# Substitutions in a minibinder against a nuclear transport factor 2 family protein

The target is a nuclear transport factor 2 family protein from Micromonospora.

Target sequence: MIDQSTVTAWVRRYERAWRTSGTDQLDGLFTADATYRMTPFEQPSHGLDALRVRWDAERAGPDEEFTMDFDVVAVDDPRAVVRLEVRYGPPDPQHFRDLWILDFAPDGRCRAFEEWPFRSERPTPHQAP

Starting binder sequence: MNMTKEELIAFGEKMIKRLKEKGYVLREVPAYDPLSKYMPVIFESAGKVYMDFKGKRYEVKKQ

Here is the predicted structure of the unmutated complex.
């Protein structure tokens, strides 16, 4: 049964996993056959082992500076919608606003992860309007 | 958010750099219909992990 509390806990576990070296914690977050896409136009990736590789490719390392604030917008078991604010620090500061559409398996692991990321426009140096 | 072709390729090159730093080896393999011309697509097939990037396919293994 998926509700506000279980989705909140899952998102916090996701953040902890992202901050932790290695990919062992993914076993508790995603099903073995999970699908995921990091943009709505991307062809979905498939499989937990592929997700491990993608996470290792996308994370700078355990010392990467970022904050992740979120709000569980809706829960319609087994689906949830989460809205996030993600801010990366130096050396390449970026600010993302994301929607996540999550489908959960009966055991509480994510079966389908769909990210709709929106990056703020980077400041353009003012040398001419 | 639209990234240019150059930005997508740069993103993929960064991903490959990070994978190599973490002990992965990428080996090009034949592919008739790669899944991506620009941004990497990472997927499982027959118990192996592949990455399609810039119209080529690589098998990805951690040493």
């Amino acid at each position: 049964m998926i509700d506000q509390s279980t989705v909140t806990a899952w998102v916090r576990r996701y953040e902890r996993a992202w901050r932790t070296s290695g990919t062992d914690q993914l076993d508790g977050l995603f099903t073995a056959d999970a699908t995921y896409r990091m943009t709505p136009f991307e062809q979905p990736s498939h499989g937990l082992d592929a997700l491990r590789v993608r996470w290792d490719a996308e994370r700078a390392g355990p010392d990467e500076e970022f904050t992740m604030d979120f709000d569980v917008v809706a829960v319609d078991d087994p689906r949830a919608v989460v809205r996030l604010e993600v801010r990366y620090g130096p050396p390449d500061p970026q600010h993302f606003r994301d929607l996540w559409i999550l489908d959960f398996a009966p055991d509480g692991r994510c079966r389908a992860f769909e990210e709709w990321p929106f990056r703020s426009e980077r400041p353009t140096p003012h040398q001419a309007p | 958010m639209n990234m240019t072709k150059e930005e997508l390729i740069a993103f993929g090159e960064k991903m490959i750099k990070r994978l190599k730093e973490k002990g992965y080896v990428l080996r090009e393999v034949p592919a008739y219909d790669p899944l991506s011309k620009y941004m990497p697509v990472i997927f499982e097939s027959a118990g192996k992990v592949y990455m399609d990037f810039k119209g080529k396919r690589y098998e990805v293994k951690k040493q």

Every structure and every change in binding described here is a computed prediction, not a measurement.

## Strand 4 and helix 1

Q: The starting binder is the first template, the best design so far, on which substitutions are made. Its V60, in strand 4, rests against target V53. Does V60->S make it a better binder in the prediction?

A: No, a far worse one. The design has no reliably modelled position on the target. Serine is small and polar, so it probably cannot replace the hydrophobic contact between the two valines.

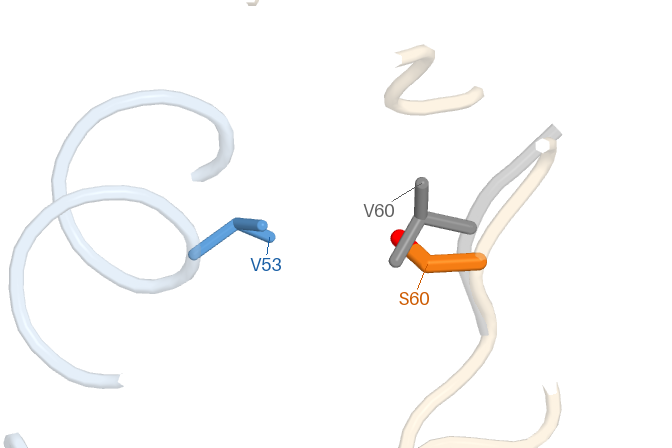
Binder V60->S beside target V53, with the old side chain gray, the new one orange and the target blue. In every panel, a dashed line is a polar contact in that particular model; the description keeps to bonds found in a majority of the models.

Q: Binder K22, in helix 1, lies against target D56 and hydrogen-bonds to the backbone of D56 and R59. Does K22->Y raise, lower or preserve predicted binding?

A: It lowers it. Tyrosine still touches D56 and bonds to the R59 backbone, but the bond to D56 is gone. A flexible, positive side chain may suit these backbone oxygens better.

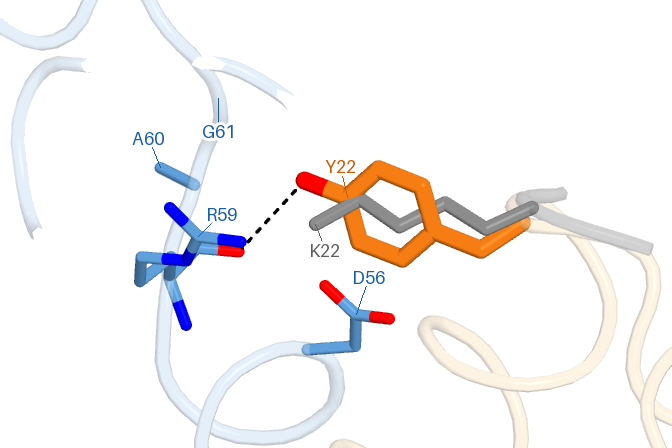
Binder K22->Y with target D56, R59, A60 and G61.

Q: Binder F11, also in helix 1, leans on target E58. Could you tell me whether F11->K improves predicted affinity?

A: Yes, predicted affinity improves, and this design becomes the template. K11 forms a salt bridge with E58, which suggests that the acidic side chain prefers an opposite charge to an aromatic ring.

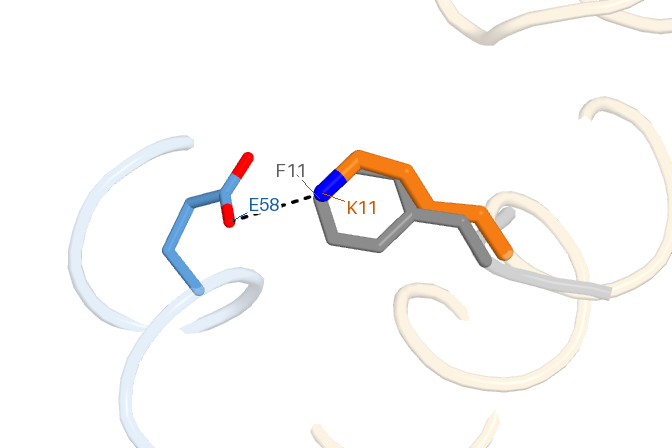
Binder F11->K with target E58.

Q: Binder M15, in helix 1, touches target A57. Binder Y24, in strand 1, covers target V53 and D56 and hydrogen-bonds to D56. Is the design with M15->R and Y24->N expected to bind more tightly than the template?

A: No, much less tightly. No dependable bound arrangement emerges. Losing nonpolar surface against the target helix is a plausible cause, but the two effects cannot be separated.

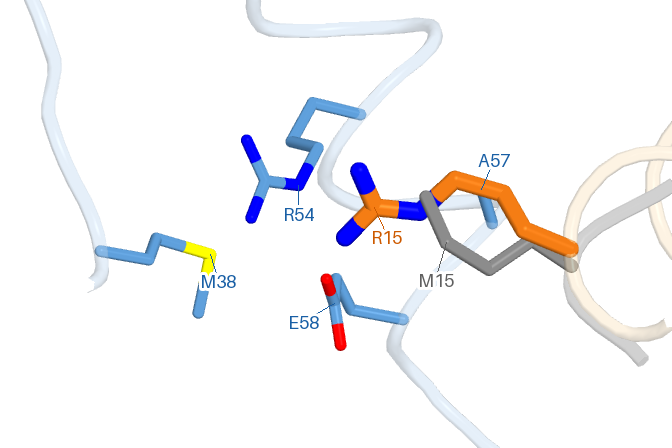
Binder M15->R, laid onto the template's pose, with target M38, R54, A57 and E58.

## The loop beside target E42

Q: Binder M39, in a loop, contacts target E42. Does M39->Q make a better binder in the model?

A: No, it is about the same, and the template keeps M39. Glutamine finds no lasting partner on the target, so the methionine contact seems to contribute little.

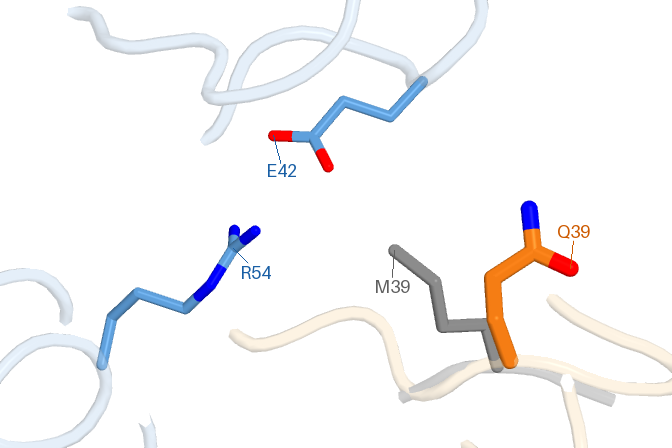
Binder M39->Q with target E42 and R54.

## Around target V53

Q: Binder L19, in helix 1, sits against target V53, D56 and A57. Indicate whether L19->V raises, lowers or preserves computed binding.

A: It lowers it sharply. V19 reaches only A57, and binder E44 loses its hydrogen bond to the backbone of target A50. Valine is probably too short to span this patch, and it is also less suited to a helix.

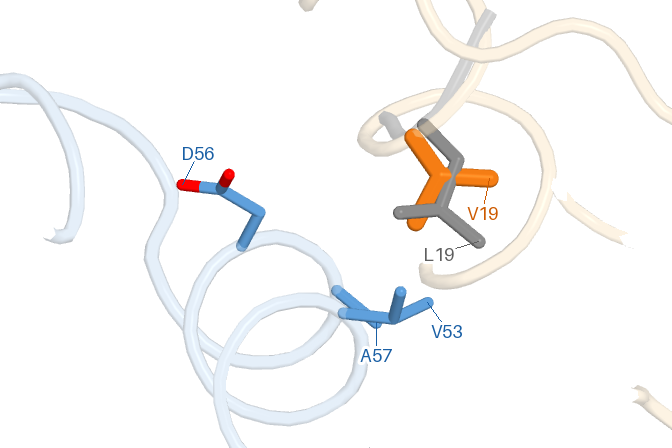
Binder L19->V with target V53, D56 and A57.

Q: Binder Y24 and V60 both touch target V53, and Y24 also contacts and hydrogen-bonds to target D56. Do Y24->W and V60->F together improve predicted affinity?

A: No, predicted affinity drops steeply. Both new residues keep the old interactions, so the contacts do not explain the result. The larger side chains may be hard to accommodate.

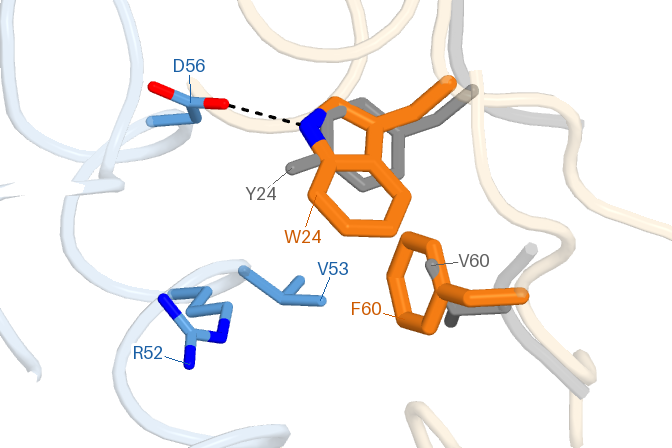
Binder Y24->W and V60->F with target R52, V53 and D56.

## Strand 2

Q: Binder I42, in strand 2, nestles against target A50, V53 and R54, and its backbone hydrogen-bonds to target S45. Is the I42->K design predicted to bind more tightly than the template?

A: No, far less tightly. The binder can no longer be placed with confidence. A charge is likely costly against the nonpolar A50 and V53, especially with the positive R54 alongside.

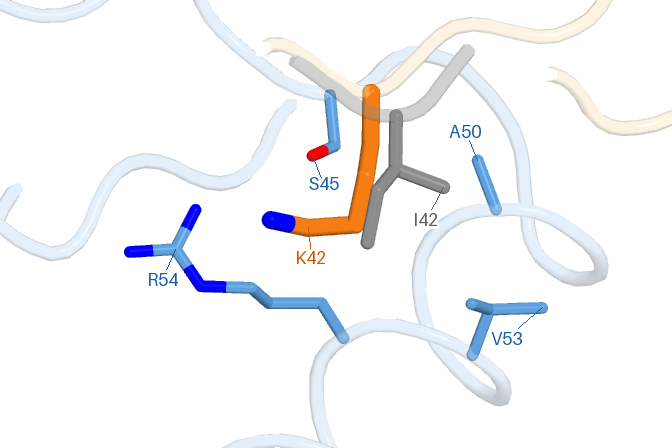
Binder I42->K with target S45, A50, V53 and R54.

Q: Binder E44, in strand 2, touches target G47, D49 and A50 and hydrogen-bonds to the backbone of the latter two, with its negative charge near that of D49. Binder M39 touches target E42. Do M39->Q and E44->A make a better binder in the prediction?

A: Yes, they do, and both join K11 in the template. Q39 has no stable contact, A44 only grazes target H46 and A50, and binder Y24 slips off target V53. Since M39->Q alone changes little, E44->A probably supplies the gain. Relief from repulsion with D49 may outweigh the lost hydrogen bonds.

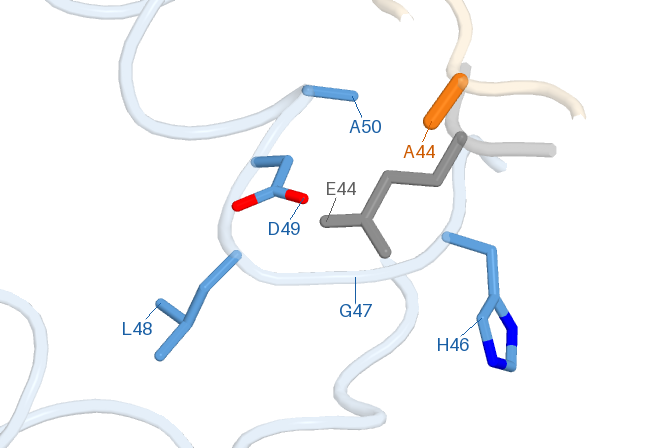
Binder E44->A with target H46, G47, L48, D49 and A50.

## Along the target helix

Q: Binder L19 meets target V53, D56 and A57, while binder I42 meets target A50, V53 and R54. Do L19->W and I42->Y raise, lower or preserve modelled binding?

A: They lower it greatly. W19 keeps leucine's partners and hydrogen-bonds to the V53 backbone. Y42 bonds to target Y36 and the A50 backbone but leaves V53, which binder Y24 touches again. The added hydrogen bonds may be unable to offset a poor fit of one or both rings.

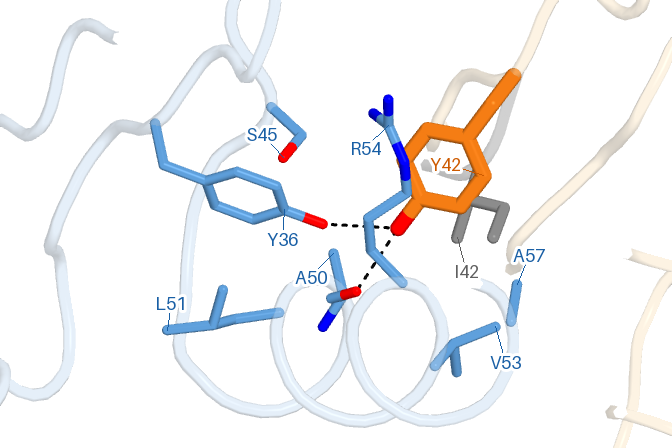
Binder I42->Y with target Y36, S45, A50, L51, V53, R54 and A57.

Q: Binder N2, in a loop, has no regular target contact, while L19 spans target V53, D56 and A57. Could you tell me whether N2->H with L19->F improves predicted affinity?

A: No, predicted affinity falls a long way. H2 also has no regular contact, F19 misses D56, and binder I42 loses target A50. Position 19 is the likelier cause because it lies in the interface, though this pair does not isolate it.

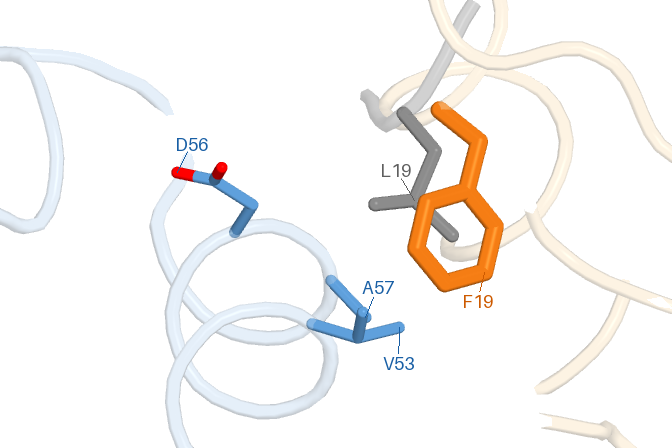
Binder L19->F with target V53, D56 and A57.

Q: Binder L19 covers target V53, D56 and A57, and binder K22 bonds to the backbone of target D56 and R59. Is the design with L19->D and K22->N expected to bind more tightly than the template?

A: No, much less tightly. D19 contacts only A57 and bonds to its backbone. N22 keeps D56 but loses R59, while binder Y24 regains V53. An acid near D56 and a shorter reach from position 22 could both contribute.

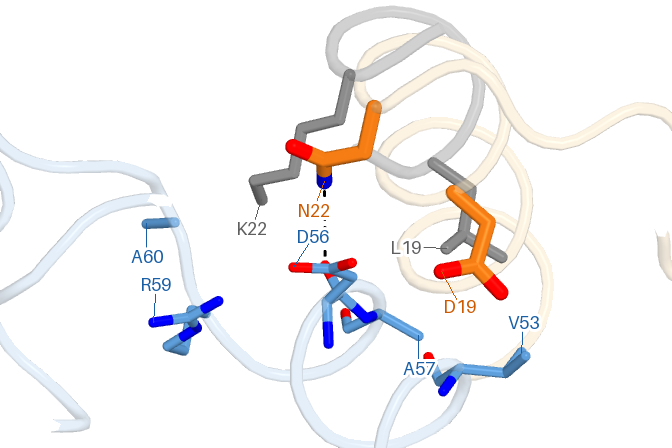
Binder L19->D and K22->N with target V53, D56, A57, R59 and A60.

Q: Does L19->W alone, replacing the binder leucine against target V53, D56 and A57, make a better binder in the model?

A: No, a far worse one. Tryptophan retains those partners and bonds to the V53 backbone, but binder I42 loses target A50 and V53. The ring may wedge strand 2 away. With valine also faring badly, this site appears to need leucine's size and shape.

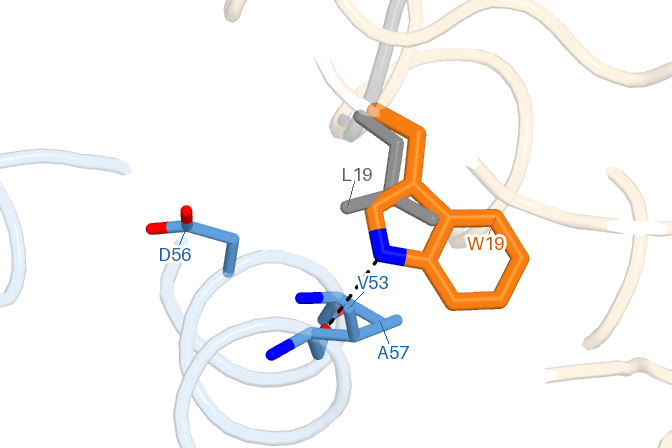
Binder L19->W with target V53, D56 and A57.

## The two ends of the target helix

Q: Binder K22 bonds to the backbone of target D56 and R59. Binder V49, in strand 3, contacts target D49, A50 and V53. Indicate whether K22->Y with V49->A raises, lowers or preserves predicted binding.

A: It lowers it severely. Y22 touches D56 but bonds to the backbone of target G61 instead, and A49 scarcely reaches D49 and V53. K22->Y alone costs less on the starting template, so reduced packing at binder position 49 probably adds to the loss.

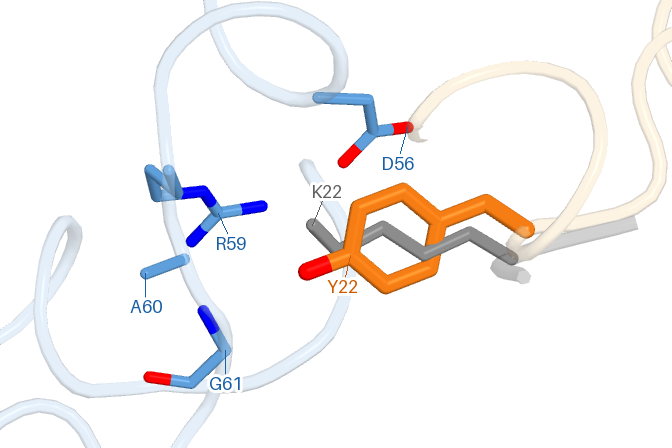
Binder K22->Y with target D56, R59, A60 and G61.

Q: Starting from those same K22 and V49 contacts, do the binder substitutions K22->R and V49->I improve computed affinity?

A: No, computed affinity drops. Both keep their contacts, and R22 adds a bond to the backbone of target A60. Binder R18 gains backbone bonds to target A57 and R59, and binder Y24 regains target V53. However, binder I42 loses target A50 and binder V60 loses V53. That packing may matter more than the extra bonds, though neither substitution can be singled out.

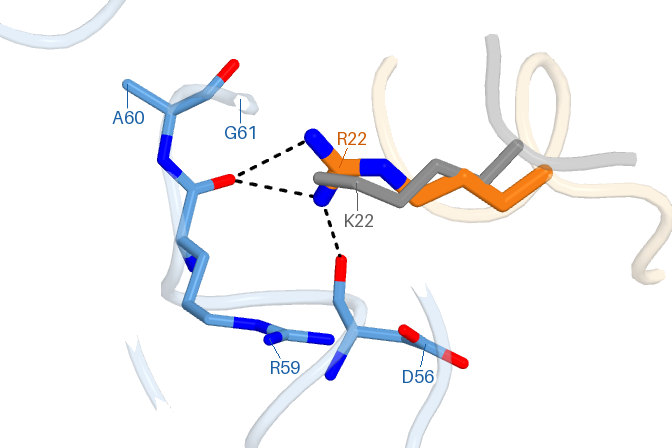
Binder K22->R with target D56, R59, A60 and G61.

## The binder's N-terminal loop, strand 4 and helix 1

Q: Binder M3, in a loop, makes no consistent contact with the target. Is the M3->N design predicted to bind more tightly than the template?

A: No, about as tightly, so M3 stays. N3 merely brushes target H126, which fits a position that contributes little.

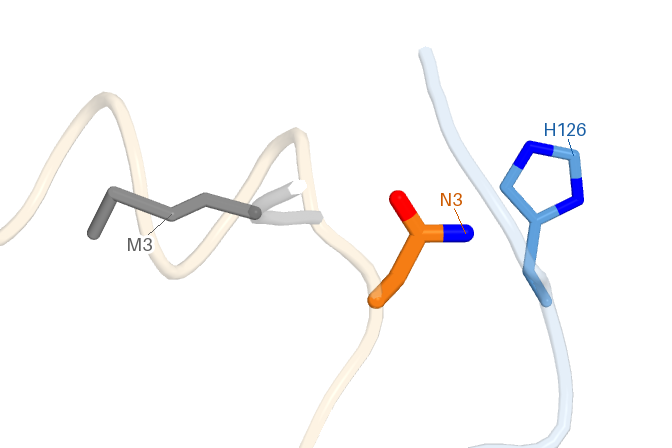
Binder M3->N with target H126, with the template laid onto the new pose.

Q: Binder V60 rests on target V53. Does V60->L make a better binder in the prediction?

A: No, a worse one. L60 hardly meets V53, although binder Y24 regains that residue and binder K62 forms a salt bridge with target D56. Hydrophobicity alone seems insufficient here, and valine's compact, branched shape probably matters too.

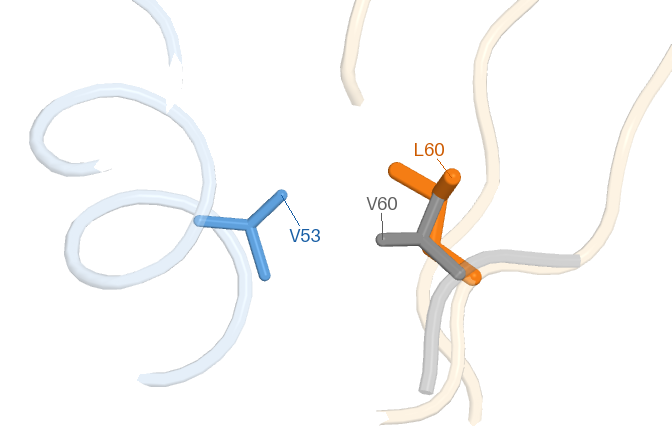
Binder V60->L with target V53.

Q: In the current template, binder K11 lies near the like charge of target R54 and no longer bridges to E58. Binder L19 contacts target V53, D56 and A57. Do K11->E and L19->F improve predicted affinity?

A: No, predicted affinity drops heavily. E11 sits close to the negative E58, and F19 misses D56. Binder I42 again loses target A50, while binder R18 gains a bond to the A57 backbone. Charge repulsion and an ill-fitting ring may both play a part.

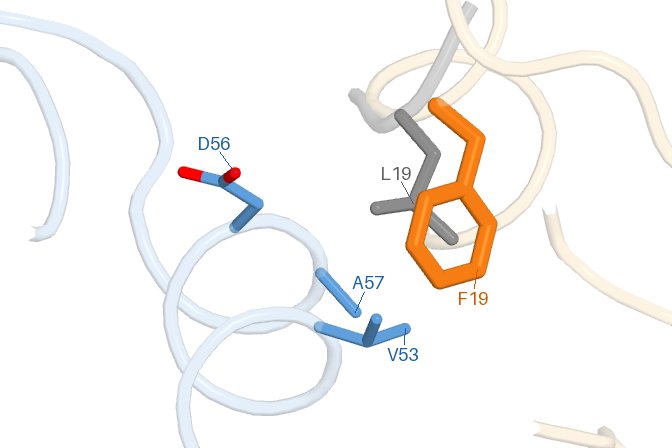
Binder L19->F with target V53, D56 and A57.

## The whole interface

The best design carries F11->K, M39->Q and E44->A. It is predicted to bind far better than the starting binder, and its interface is modelled with confidence.

Final binder sequence: MNMTKEELIAKGEKMIKRLKEKGYVLREVPAYDPLSKYQPVIFASAGKVYMDFKGKRYEVKKQ

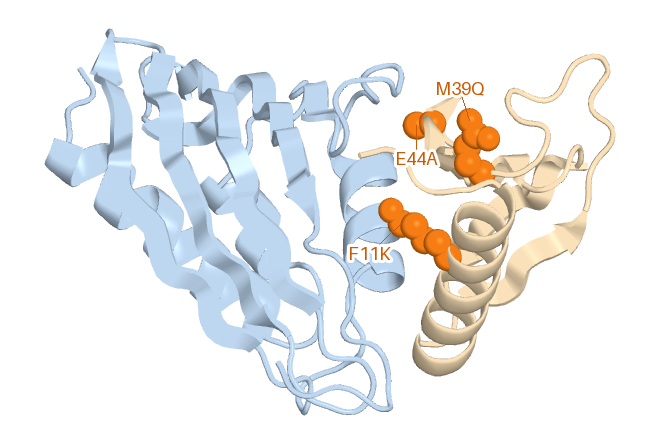
The final complex, with the target pale blue, the binder pale orange and the side chains changed by F11->K, M39->Q and E44->A as orange spheres.

The predictions favor closely fitted aliphatic side chains against the target helix at A50, V53 and A57. Binder L19, I42, V49 and V60 supply them, with M15 alongside. Leucine at 19 has the strongest support, since every design that replaces it fares far worse. Single substitutions also support I42 and V60, while the evidence for M15 and V49 comes only from pairs.

Around this patch, the favored designs keep hydrogen-bond donors: binder R18 and K22 reach the target backbone at D56, E58 and R59, and binder Y24 bonds to D56. The predictions prefer lysine to phenylalanine at binder position 11, and apparently a small, neutral residue at 44, beside target D49.

The changes to avoid, by these predictions, are polar or charged residues in the hydrophobic patch, side chains that overfill or underfill it, and acids facing target D49 or E58. Extra hydrogen bonds do not rescue the designs in which that central packing is disturbed.